# Reading an antibody interface with a FeoA-like domain

The target was a bacterial ferrous iron transporter FeoA-like domain-containing protein: MPLILADENIEYEIVRIAGGHGSYTKFLEMGLVPGAKLRVVYNAKGPIIVSMNGSKYALGKGLASKIIVREAA

The starting binder was an antibody Fv with a heavy chain (HC) and a light chain (LC): VH: QVQLVQSGAEVKKPGASVKVSCKASGYTSLFYSIHWVRQAPGQGLEWMGRIHLYNGITKYAPRLQDRVTMTRDTSTSTVYMELSSLRSEDTAVYYCARQDYFDDGYLDVWGQGTTVTVSS VL: DVVMTQSPLSLPVTLGQPASISCKSSQSLVDEYQRELFNWFQQRPGQSPRRLIYKASDRDSGVPDRFSGSGSGTDFTLKISRVEAEDVGVYYCMQREGGIATFGQGTRLEIK

The site consisted mainly of the target's N-terminal stretch, hydrophobic at Pro2, Ile4 and Leu5 and polar from Asp7 to Asn9, and a second segment from Val41 to Lys45. Binder residues carry HC or LC throughout, unlabelled residues belong to the target, and numbering is sequential along each chain.

All structures and binding changes were computed predictions, not measurements. Each design was built on and compared with the baseline, the best design up to that point.

## The light-chain loops around Glu8, Asn9 and Tyr42

The first design combined HC p.Asp103Gly/LC p.Gly98Tyr. Both original residues made backbone-to-backbone hydrogen bonds, HC Asp103 with Lys45 and LC Gly98 with Glu8. The pair was predicted to destabilize binding. No reliable bound arrangement emerged, so new contacts could not be read. Glycine may have loosened one loop, or tyrosine crowded the other.

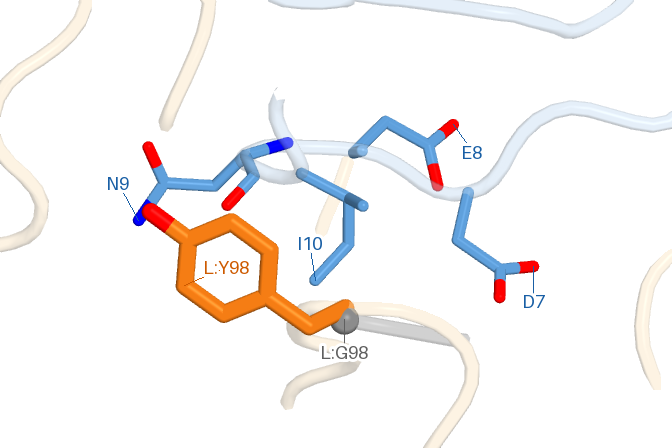
LC p.Gly98Tyr is overlaid on the baseline pose near Asp7 to Ile10, with the close-ups showing old side chains in gray, new ones in orange and target residues in blue. These views use one predicted model apiece and draw its polar contacts as dashes; some don't hold up in repeat predictions, and the text doesn't count them.

LC p.Glu32Asp/p.Glu97Leu altered two glutamates: LC Glu32 formed a salt bridge with Lys56, while LC Glu97 lay against Asn9 and hydrogen-bonded to it. With these mutations in the binder, predicted affinity fell sharply. The complex became uncertain. Aspartate has a shorter reach and leucine's side chain cannot hydrogen-bond, but their effects could not be separated.

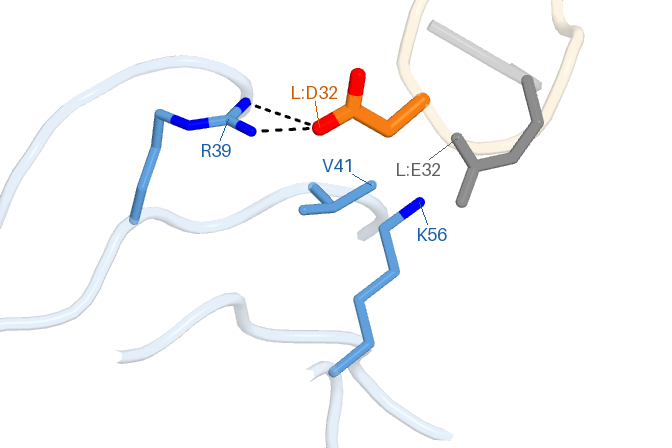
LC p.Glu32Asp is shown with target Arg39, Val41 and Lys56.

HC p.Tyr54Phe/LC p.Gly98Asn took the hydroxyl from a ring resting on Pro2 and Leu5 and added a side chain to the glycine bonded to Glu8. As a result, expected affinity decreased greatly. The binder could not be placed with confidence. Crowding near Glu8 was plausible, although the hydroxyl might also have mattered.

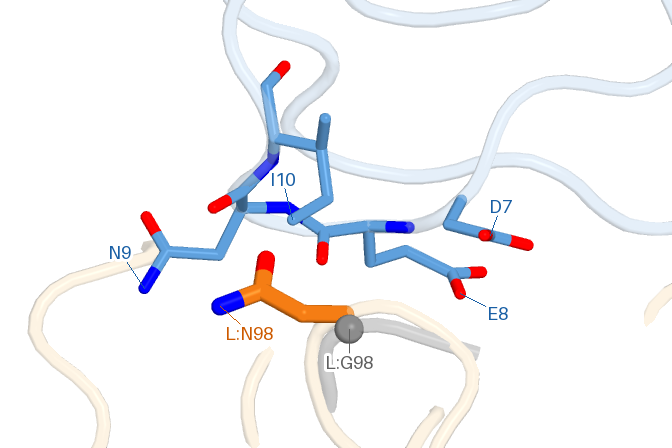
LC p.Gly98Asn is overlaid on the baseline pose beside target Asp7 to Ile10.

LC p.Gly99Lys changed the neighbouring glycine in CDR-L3, which only grazed Asp7 and Glu8. The computed verdict was a large loss. No dependable pose remained, even though lysine would seem to suit two acidic neighbours. The loop probably needed glycine's small size or its unusual backbone freedom.

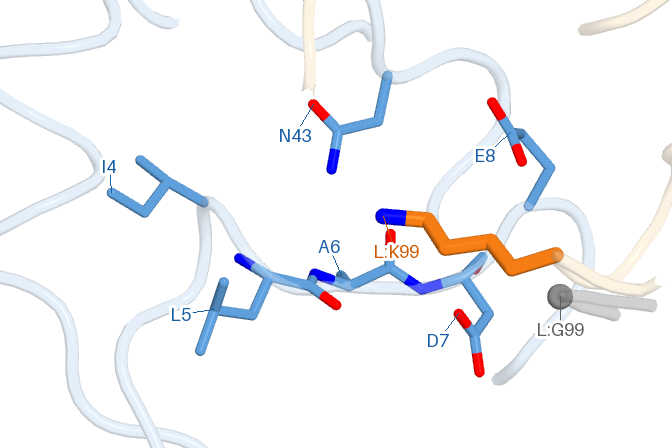
LC p.Gly99Lys is overlaid on the baseline pose near target Ile4 to Glu8 and Asn43.

LC p.Tyr33Trp/p.Arg96His enlarged a ring nestled against Val41, Tyr42 and Ile49 and replaced the arginine that bridged to Glu8. In the model, this looked like a far worse binder than the baseline. Its contacts were unresolved. Tryptophan may have been too bulky, while histidine, shorter and mostly uncharged, would be a poor substitute for arginine.

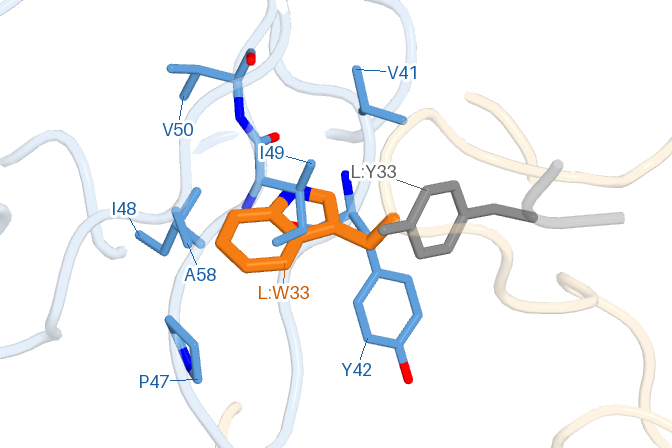
LC p.Tyr33Trp is overlaid on the baseline pose near target Val41, Tyr42 and Ile49.

LC p.Arg96Leu changed Glu8's salt-bridge partner alone. It was predicted to be strongly destabilizing for binding, and gave no trustworthy complex. Leucine offers hydrocarbon surface without charge, so the result suggested that Glu8 needed a positive partner here.

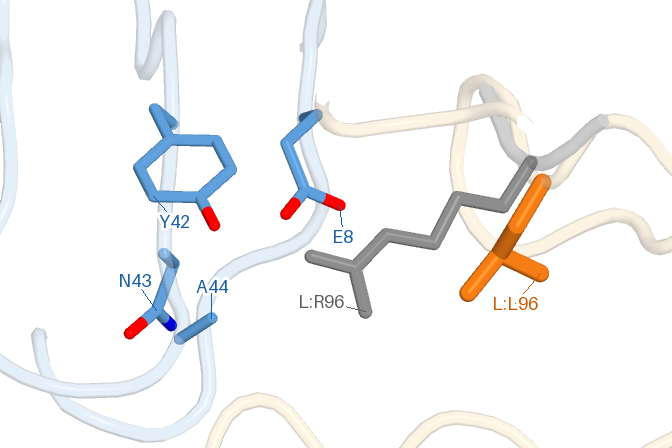
LC p.Arg96Leu is overlaid on the baseline pose near target Glu8 and Tyr42 to Ala44.

LC p.Gly98Glu isolated the position whose backbone paired with that of Glu8. With glutamate there, modelled affinity fell steeply. The binding geometry was left in doubt. Repulsion from Asp7 and Glu8 was possible, but lack of room for a side chain would also fit the tyrosine and asparagine designs.

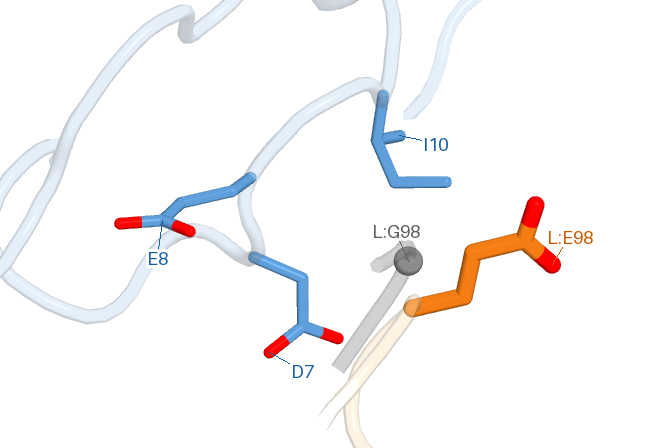
LC p.Gly98Glu is shown with target Asp7, Glu8 and Ile10.

## The Leu5 patch, Tyr42 and the acidic pair

HC p.Tyr54Leu/LC p.Asp58Glu replaced the ring covering Pro2 and Leu5 and lengthened a CDR-L2 residue that had no consistent target contact. Predicted affinity decreased markedly as a result. No convincing pose was found. Losing the flat ring seemed the likelier cause, since only that residue lay against the target, but neither mutation was tried alone.

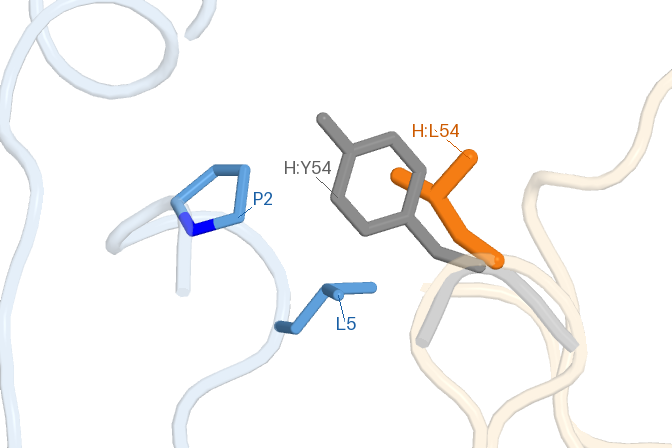
HC p.Tyr54Leu is overlaid on the baseline pose beside target Pro2 and Leu5.

LC p.Lys55Glu reversed the charge of a CDR-L2 residue that merely brushed Tyr42. The prediction was a heavy loss, with no reliable placement of the binder. So faint an original contact did not explain the result, though longer-range electrostatics might have contributed.

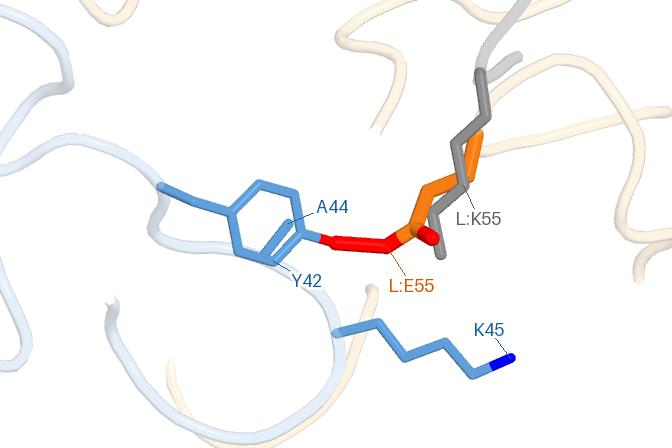
LC p.Lys55Glu is shown with target Tyr42, Ala44 and Lys45.

Next came HC p.Tyr101Ile/LC p.Leu37Phe. HC Tyr101, in CDR-H3, leaned on Leu5 and hydrogen-bonded through its backbone to Lys61, while LC Leu37 sat against Glu8 and Tyr42. The change was computed to destabilize binding severely. The new contacts could not be trusted. Branched isoleucine might have disturbed the heavy-chain loop, or phenylalanine overfilled the space by Tyr42.

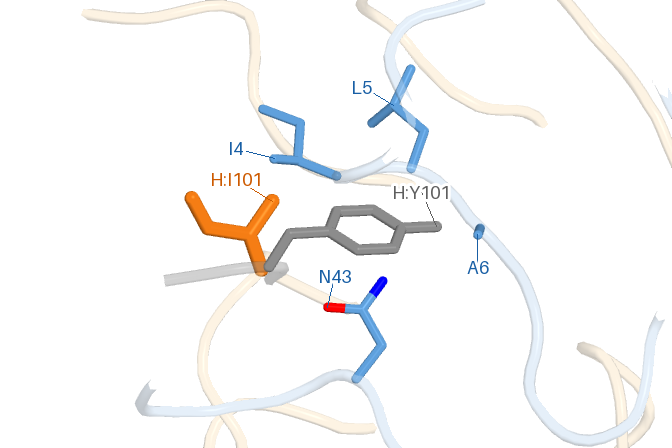
HC p.Tyr101Ile is overlaid on the baseline pose near target Ile4 to Ala6 and Asn43.

LC p.Arg96Val/p.Gly99Arg removed the arginine paired with Glu8 and placed another where glycine had skimmed Asp7 and Glu8. With both in place, expected affinity fell far below the baseline, still the starting design. No clear binding mode emerged. Net charge was unchanged, suggesting that the charge's location, the loop's shape or both mattered more.

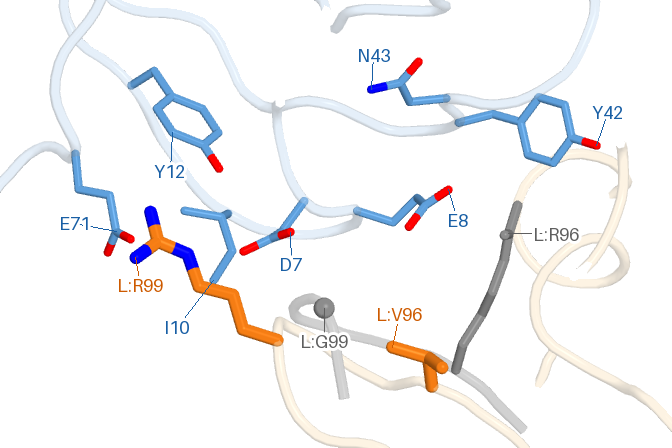
LC p.Arg96Val/p.Gly99Arg is overlaid on the baseline pose near target Asp7, Glu8, Tyr42 and Glu71.

## The heavy-chain loops along the N-terminus

HC p.Phe102Glu/LC p.Glu97Asp put an acid in place of a ring lying against Ile4 and Lys61, and shortened the glutamate bonded to Asn9. As a result, predicted affinity increased greatly, and this design became the baseline.

HC Glu102 only grazed Ile4, Ala44 and Lys45, while LC Asp97 kept the Asn9 hydrogen bond with less packing. Elsewhere, HC Lys59 gained a salt bridge to Glu71 and HC Asp104 a hydrogen bond to the Lys45 backbone, whereas LC Glu32 lost its bridge to Lys56. The interface may have settled into a better fit, but neither mutation could be credited alone.

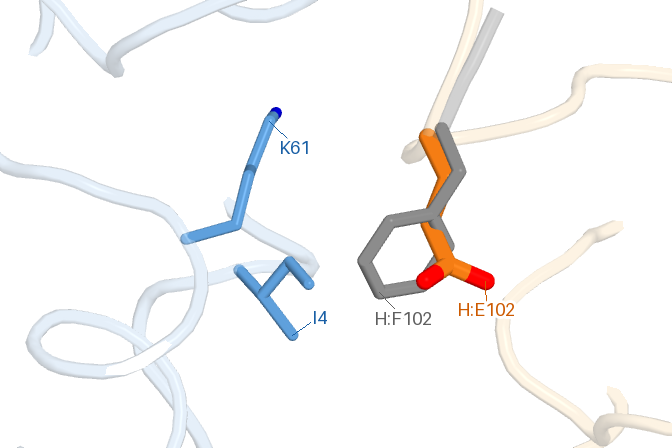
HC p.Phe102Glu is shown with target Ile4 and Lys61.

HC p.Phe31Tyr/p.Arg50Ile changed a CDR-H1 ring touching Ile4 and a CDR-H2 arginine paired with Asp7. The modelled verdict was a large loss. HC Tyr31 reached both Ile4 and Leu5, but HC Ile50 made no lasting contact, and the bridge from HC Lys59 to Glu71 disappeared too. The missing charge pairs offered the most plausible explanation, although the tyrosine's share remained unknown.

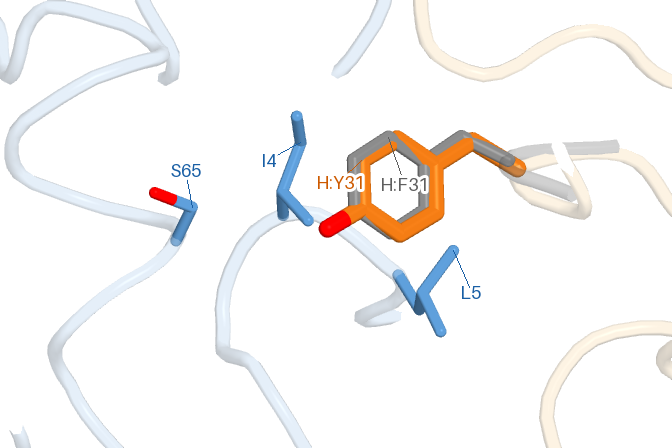
HC p.Phe31Tyr is shown with target Ile4, Leu5 and Ser65.

HC p.Asn55Glu/p.Glu102Phe replaced an asparagine that scarcely reached Met1 and Leu5, and restored phenylalanine where glutamate had brushed Ile4, Ala44 and Lys45. The design looked like a better binder in the prediction and became the baseline. HC Glu55 lay along Met1, Pro2 and Leu5, and HC Phe102 rested on Lys61. Either the longer glutamate or the returning ring could have added useful packing. Glutamate at HC 102 was evidently dispensable in this combination, while LC Asp97 was carried forward.

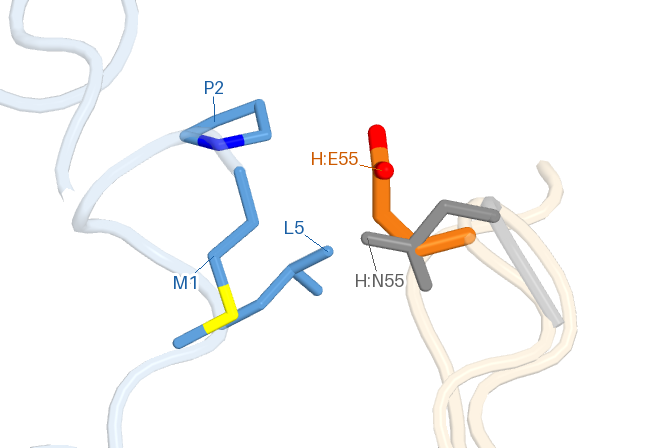
HC p.Asn55Glu is shown with target Met1, Pro2 and Leu5.

## The polar stretch and the Tyr42 rim

HC p.Lys59Tyr/LC p.Gly98Leu replaced the lysine bridging Asp7 and Glu71 and the glycine bonded to the Glu8 backbone. The combination was predicted to be highly destabilizing for binding. Its pose was uncertain. Tyrosine could not supply those salt bridges, and leucine may have met the crowding suspected for other side chains at LC 98.

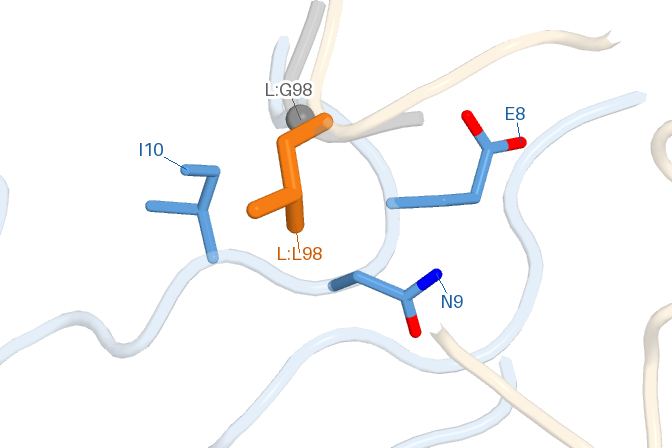
LC p.Gly98Leu is overlaid on the baseline pose near target Glu8, Asn9 and Ile10.

LC p.Glu36Gly removed a CDR-L1 side chain that pressed against Tyr42. With glycine in the binder, predicted affinity rose, and the mutation joined the baseline. LC Gly36 hardly touched Tyr42, HC His52 gained packing against Leu5, and LC Asp31 lost a salt bridge to Arg39. The local contacts did not explain the gain. Removing an acid from the interface may have lowered the cost of shedding water, or allowed the loops to settle differently.

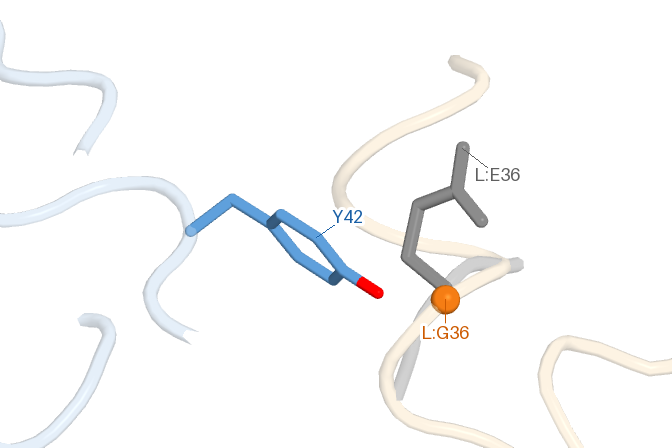
LC p.Glu36Gly is shown with target Tyr42.

LC p.Arg96Lys/p.Asp97Gly exchanged the arginine that packed and paired with Glu8 and the aspartate bonded to Asn9. Expected affinity held about level, and the baseline stayed unchanged. LC Lys96 preserved both the packing and the salt bridge, consistent with a need for positive charge. LC Gly97 only skimmed Glu8 and Asn9, but LC Gln34 gained hydrogen bonds to Asn9 and the Val41 backbone, perhaps compensating. HC Phe102 also picked up Ile4, while HC Tyr54 lost contact with Pro2.

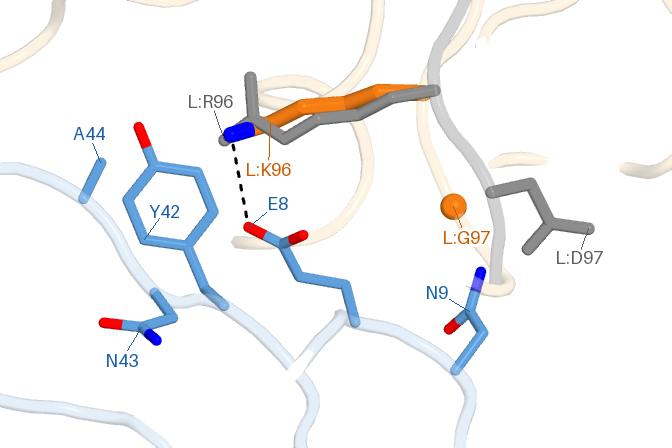
LC p.Arg96Lys/p.Asp97Gly is shown with target Glu8, Asn9 and Tyr42 to Ala44.

## The whole interface

The best design carried HC p.Asn55Glu/LC p.Glu36Gly/LC p.Glu97Asp. It had a confidently modelled interface and was predicted to bind far better than the start.

Its sequence was: VH: QVQLVQSGAEVKKPGASVKVSCKASGYTSLFYSIHWVRQAPGQGLEWMGRIHLYEGITKYAPRLQDRVTMTRDTSTSTVYMELSSLRSEDTAVYYCARQDYFDDGYLDVWGQGTTVTVSS VL: DVVMTQSPLSLPVTLGQPASISCKSSQSLVDEYQRGLFNWFQQRPGQSPRRLIYKASDRDSGVPDRFSGSGSGTDFTLKISRVEAEDVGVYYCMQRDGGIATFGQGTRLEIK

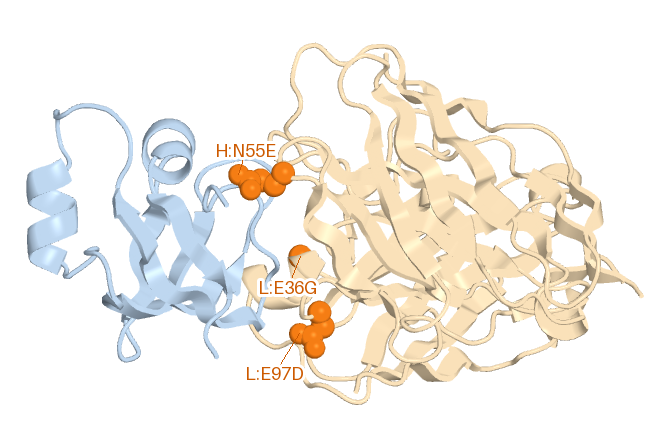
The final complex is shown with the target in pale blue, the binder in pale orange and side chains differing from the start as orange spheres.

The predictions favored positive side chains placed directly opposite the target's acids: HC Arg50 at Asp7, HC Lys59 between Asp7 and Glu71, and arginine or lysine at LC 96 facing Glu8. They also favored glycine at LC 98 and 99, with backbone pairing from LC Gly98 to Glu8 and from HC Asp103 to Lys45.

Around these polar contacts, the preferred design covered Met1, Pro2, Ile4 and Leu5 with the rings of HC Phe31, His52, Tyr54 and Tyr101 and the long side chain of HC Glu55. It held Tyr42 with LC Tyr33 and Leu37, while glycine outperformed glutamate at LC 36. Aspartate suited LC 97, although glycine was tolerated alongside LC Lys96.

The predictions argued against adding side chains at LC 98 or 99, removing the positive charge at LC 96, or reversing it at LC 55. Replacing HC Arg50, Lys59 or the contacting tyrosines also looked risky, though that evidence came only from paired mutations.